The target is a bacteriophage protein.

Target sequence: MRKNRRFTVEDLKEYSISKGYVLEFHRYKKVFTLRKAENPASWSWVYFPHTEDKLVELVDDLTYEGWLIAIDKTITEISEPDKINL

Starting minibinder: MSLRRRIQIAIVKHRLRRTMRRFAQFKKELEQASREEMMKKVPEFAEYRRRLRALRARLRALEAQ

Predicted starting complex, target first:
């Protein structure tokens, strides 16, 4: 893999689905969502990695590494309540 | 595990279930919201996330004692 390789939205979607989550861009609302593929009601907006109040609005808002961190953080936020034996 | 701790865990689990249920309804309403309505709700969405993290952390602390 070359150091100057650019990434695409498809790369992010492939990473997400490999973890069981569907990444969607909502162009009119300018937000990204992650949804559990097996339970679409389990979703969250994708936030910048270092804030809880700022939504990612554009693919170019983050580097690839920043995107992976944001996706992982969002997945954790969605999945952690589902793991609790209630 | 002591009875007191079992009771505390049950209370936290109840609050978790209630908060998760309210968040699910909130999300349902958000899916039909316009961008303007959605942006007004961003702070509340973040508050739900913080509340759930706090309740999960409290539960883990109780279960680790």
């Amino acid at each position: 893999m070359r150091k100057n390789r650019r990434f695409t939205v498809e790369d992010l979607k492939e990473y997400s689905i490999s973890k069981g989550y569907v990444l969607e861009f909502h162009r009119y609302k300018k937000v990204f969502t992650l949804r559990k593929a097996e339970n679409p009601a389990s979703w969250s907006w994708v936030y910048f990695p270092h804030t809880e109040d700022k939504l990612v609005e554009l693919v170019d808002d983050l580097t690839y590494e920043g995107w992976l961190i944001a996706i992982d953080k969002t997945i954790t936020e969605i999945s952690e309540p589902d793991k609790i034996n209630l | 595990m002591s009875l007191r701790r079992r009771i505390q865990i049950a209370i936290v689990k109840h609050r978790l279930r209630r908060t998760m249920r309210r968040f699910a309804q909130f999300k349902k309403e958000l899916e039909q919201a316009s961008r303007e309505e959605m942006m007004k709700k961003v702070p509340e969405f973040a508050e739900y996330r913080r509340r759930l993290r706090a309740l999960r952390a409290r539960l883990r602390a109780l279960e680790a004692q």

All structures and binding changes here reflect a model's prediction for each variant, not a measurement.

Binder Ala33 hydrogen-bonds through its backbone to target Lys29, Met38 packs against target Lys29, Val31 and Trp45, and Arg53 forms salt bridges with target Glu52 and Glu77. Does the A33E/M38D/R53H design hold on as well as the start?

No, it is predicted to hold on less well, and the start remains the incumbent. No reliable pose emerges. Burying a charge at 38 or losing the salt bridges could be responsible.

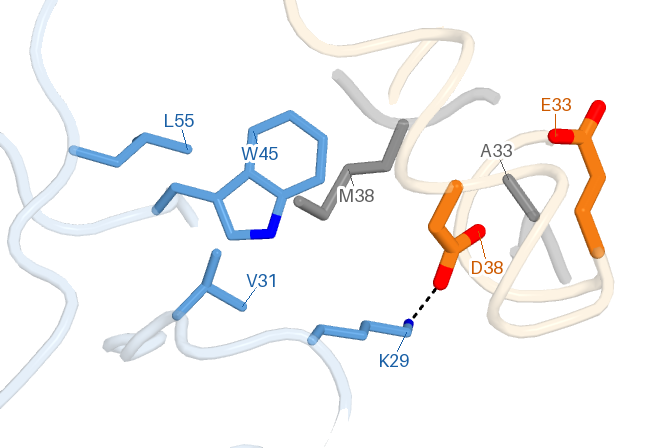
M38D and A33E with target Lys29, Val31, Trp45 and Leu55, showing old side chains in gray, new ones in orange and target residues in blue. In every panel, a dashed line is a polar contact in that particular model; a bond that most other predictions lack is treated as absent in the text.

Binder Phe45 rests against target Trp43, Ser44, Trp45 and Tyr47. Is F45K stronger, weaker or unchanged?

Weaker, by prediction. The model cannot place this binder with confidence, probably because a charged lysine is a poor substitute for a ring on such an aromatic patch.

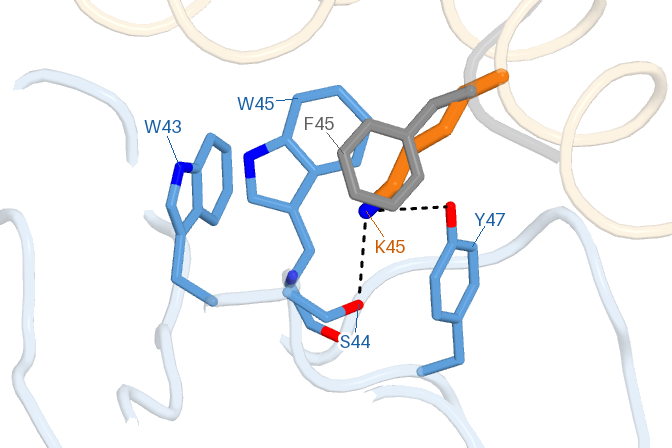
F45K with target Trp43, Ser44, Trp45 and Tyr47.

Binder Ala33 reaches target Lys29 through a backbone hydrogen bond. Does A33E alone retain less affinity than the incumbent?

No, predicted affinity is about the same. Glu33 keeps the bond, which needs no particular side chain. The earlier loss therefore probably involves M38D, R53H or both.

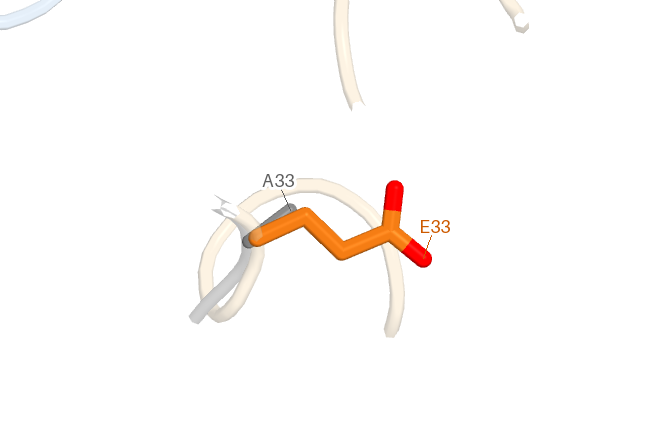
A33E, with no target residue near enough to draw.

What is the likely effect of R60A, which removes the binder's salt bridge to target Glu80?

Likely no real change in predicted binding. Ala60 has no steady partner, and binder Lys13 also loses its hydrogen bond to the backbone of target Asn85. Both links appear dispensable.

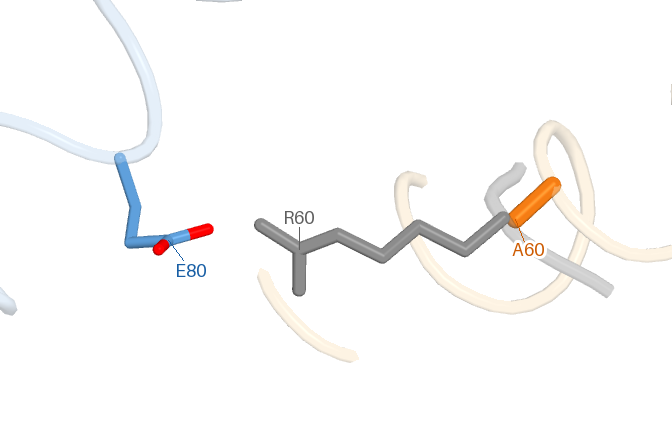
R60A beside target Glu80.

Leu30, in the binder's first helix, packs against target Trp43 and Trp45. Does L30Y hold on as well as the incumbent?

No, its modelled hold is weaker, and its position on the target is uncertain. Tyrosine may be too bulky for the space beside the tryptophans.

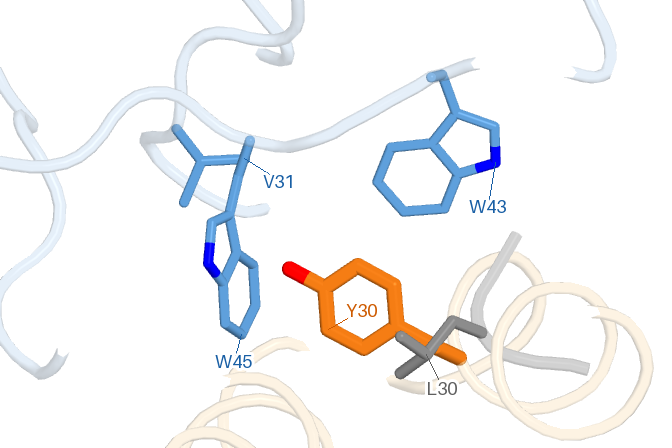
L30Y with target Val31, Trp43 and Trp45.

Binder Arg17 and Lys27 lie against target Leu86 and Trp43 respectively, each hydrogen-bonding to its partner's backbone, while the Ala33 backbone bonds to target Lys29. Where does R17M/K27L/A33Q belong: stronger, weaker or unchanged?

It is predicted to be far weaker, with no dependable pose. Methionine and leucine side chains cannot donate those hydrogen bonds, a plausible cause, though no single replacement can be blamed.

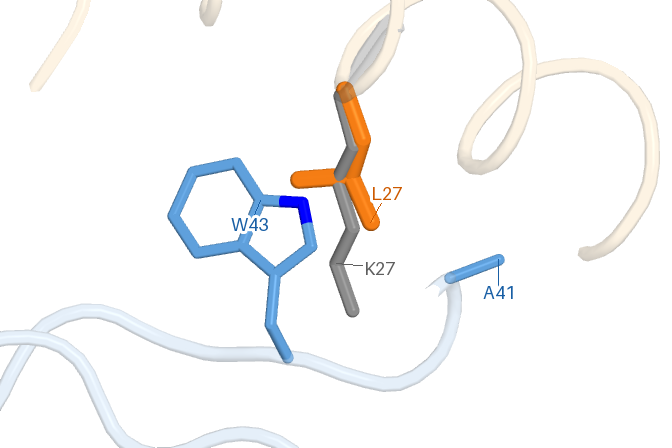
K27L with target Ala41 and Trp43.

L30V shortens the binder leucine that sits against target Trp43 and Trp45. Does this design retain less affinity?

No, it is predicted to have more, and it becomes the incumbent. Val30 touches the same tryptophans, so the contacts alone do not explain the gain. A smaller side chain may let the helix settle more comfortably.

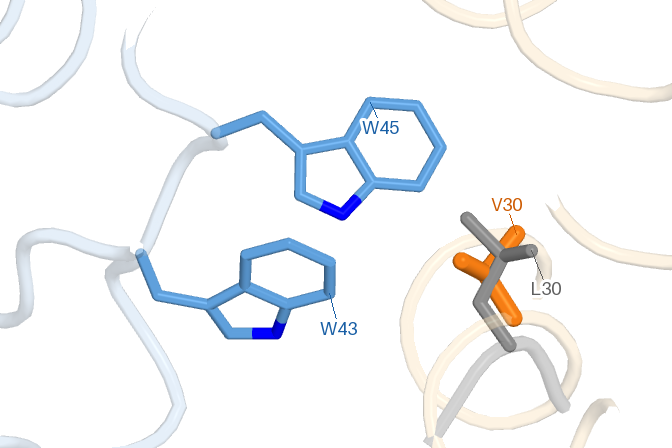
L30V against target Trp43 and Trp45.

Leu59, in the binder's second helix, only grazes target Ile84. What should we expect from L59I?

No real change in computed binding, so the replacement is not kept. Ile59 does pack against Ile84, but the added contact seems to count for little.

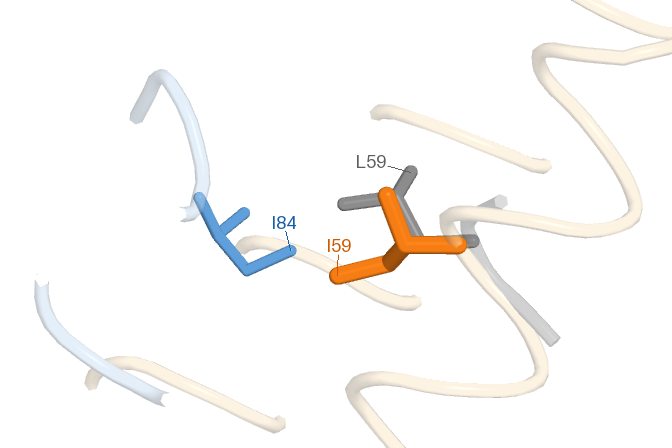
L59I beside target Ile84.

In the incumbent, Arg50 forms a salt bridge with target Glu52. Does R50Y still hold on as well?

Yes, about as well in the prediction, and the incumbent stays. Tyr50 makes no lasting contact, while binder Arg49 picks up a salt bridge to Glu52, which may compensate.

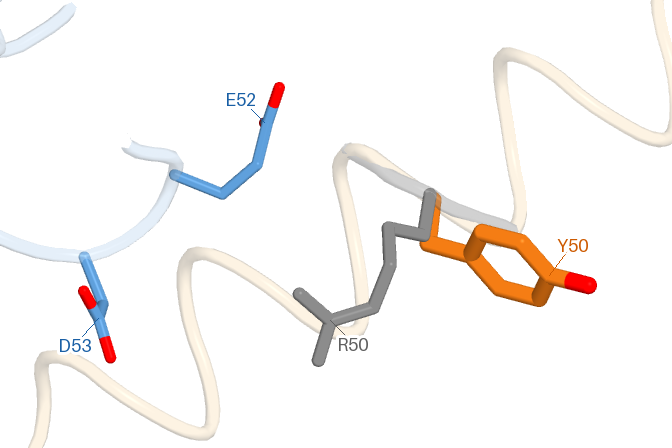
R50Y with target Glu52 and Asp53.

Binder Lys13 touches target Leu86, Leu16 touches target Ile84, and Arg50 pairs with target Glu52. Does K13W/L16F/R50Y count as stronger, weaker or unchanged?

Essentially unchanged in modelled binding, so it is set aside. Binder Trp13, Phe16 and Leu59 all meet target Ile84, Phe16 also reaches target Pro81, and Tyr50 has no steady partner. Extra packing around Ile84 again brings no evident benefit.

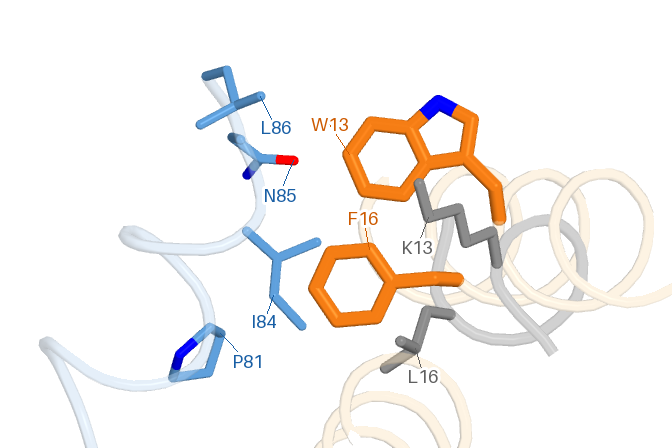
L16F and K13W with target Pro81, Ile84, Asn85 and Leu86.

Binder Arg49 packs against target Tyr47 and Glu77 and forms a salt bridge with the latter, while lying close to target Lys73. Does R49Q give up affinity?

No, its predicted affinity rises, making it the new incumbent. Gln49 still rests on Tyr47 and hydrogen-bonds to both it and target Ser44. These bonds, with relief from repulsion by the positive Lys73, probably outweigh the lost salt bridge.

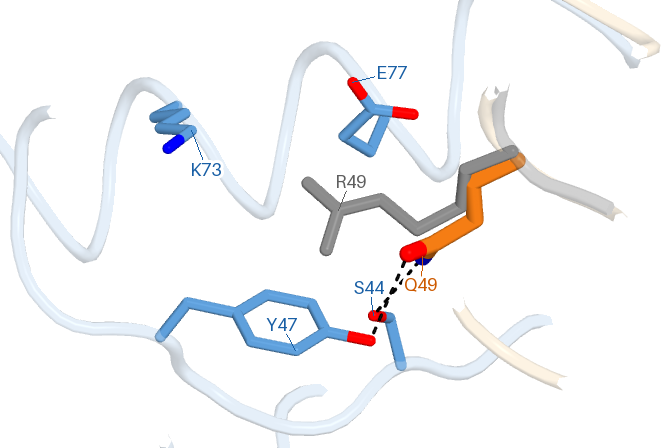
R49Q with target Ser44, Tyr47, Lys73 and Glu77.

Binder Lys27 lies along target Trp43 and hydrogen-bonds to its backbone. What is K27W likely to do?

A large loss of binding is predicted, and the model finds no convincing placement. Lysine's slender chain and terminal amine seem to suit this site in a way that a bulky ring cannot. This also makes K27L a suspect in the earlier combined design.

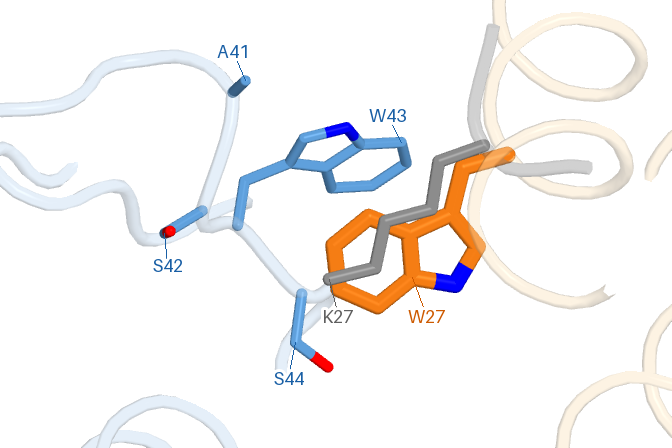
K27W with target Ala41, Ser42, Trp43 and Ser44.

Binder Leu52 makes only glancing contact with target Pro81. Does L52K keep its grip?

Yes, the computed grip is about the same, and the incumbent stands. Lys52 just brushes target Glu77. Binder Met20 shifts from target Pro81 to Asp82 and Ile84, while binder Arg56 trades Ile84 packing for a hydrogen bond to the Pro81 backbone. These exchanges may cancel out.

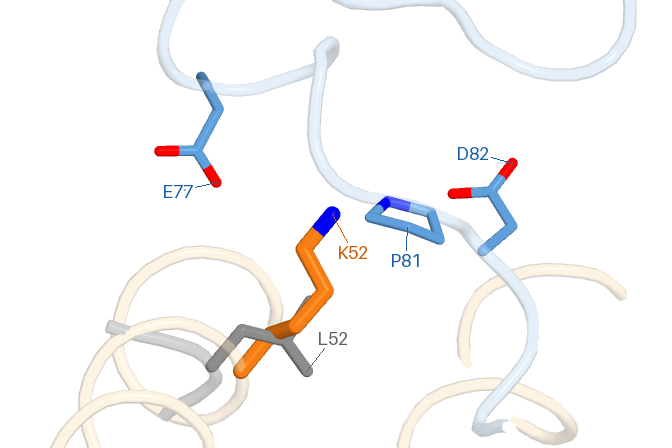
L52K with target Glu77, Pro81 and Asp82.

Binder Val30 nestles against target Trp43 and Trp45. Is V30F a stronger binder, a weaker one or no different?

A weaker one, the model predicts. Phe30 still touches both tryptophans, but neighboring Glu31 loses its backbone bond to target Lys29, its salt bridge to target Arg35 and its packing against Trp43. As with tyrosine, a ring here seems to crowd the site.

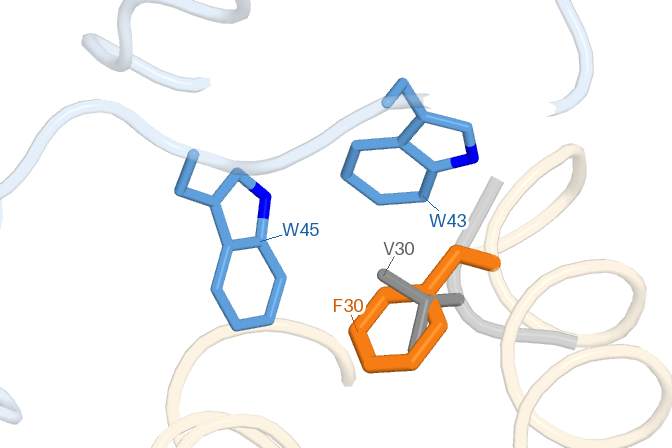
V30F against target Trp43 and Trp45.

Binder Gln49 hydrogen-bonds to target Ser44 and Tyr47 and leans on the latter. Does Q49Y retain less affinity than the incumbent?

Yes, far less by prediction. Tyr49 bonds to the backbone of target Trp43 and contacts target Ser44, Glu77, Ile78 and Pro81, while binder Arg50 stops packing against target Glu52. The wider reach apparently cannot replace glutamine's hydrogen bonds and its fit against Tyr47.

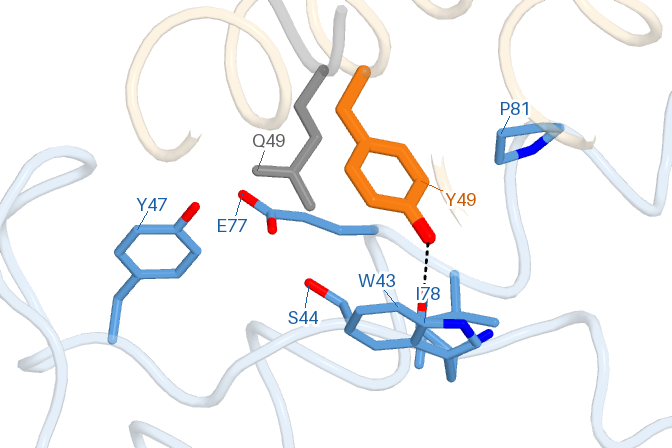
Q49Y with target Trp43, Ser44, Tyr47, Glu77, Ile78 and Pro81.

Binder Met20 touches target Pro81, Arg50 packs and pairs with target Glu52, and Arg56 lies across target Glu80, Pro81 and Ile84. What is the likely effect of M20K/R50A/R56I?

A predicted gain in binding, so this design becomes the incumbent. Lys20 keeps the Pro81 contact and adds a hydrogen bond to its backbone, and Ile56 covers the same residues as the arginine. Ala50 has no steady contact, and binder Leu16 leaves Ile84. The new bond and a more hydrophobic residue at 56 may help, but their contributions cannot be separated.

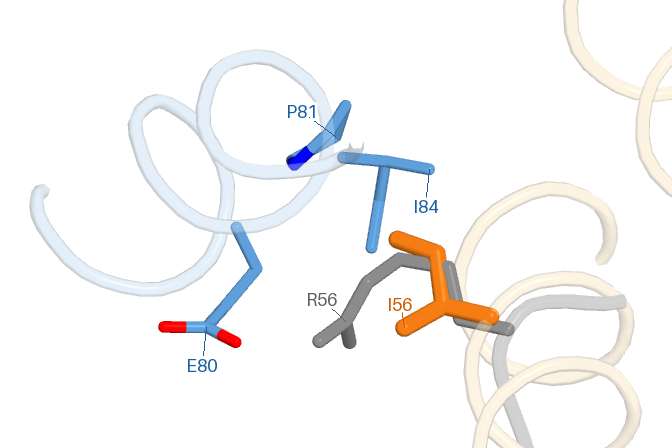
R56I with target Glu80, Pro81 and Ile84.

The best design overall carries M20K/L30V/R49Q/R50A/R56I. It has a confidently modelled interface and is predicted to bind far better than the start.

Its sequence: MSLRRRIQIAIVKHRLRRTKRRFAQFKKEVEQASREEMMKKVPEFAEYQARLRALIARLRALEAQ

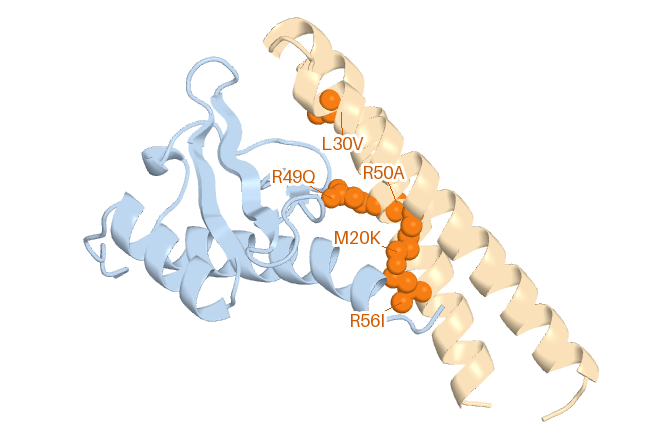
The whole final complex, with the target pale blue, the binder pale orange and side chains that differ from the start as orange spheres.

What does this target want from a binder?

The predictions favor a close fit around target Trp43, Ser44, Trp45 and Tyr47. On the binder, that means a compact hydrophobic valine at 30, an aromatic phenylalanine at 45, a lysine at 27 that reaches the Trp43 backbone, and a neutral, hydrogen-bonding glutamine at 49. Binder Lys20 and Ile56 beside target Pro81, together with Ala50, are favored as a set. Keeping binder Glu31, Met38 and Arg53 also looks prudent, though that evidence is indirect.

The predictions disfavor bulky rings at binder positions 27, 30 and 49, and a charged lysine at 45. They are largely indifferent to the single replacements tried at 33, 50, 52, 59 and 60, and to extra packing against target Ile84.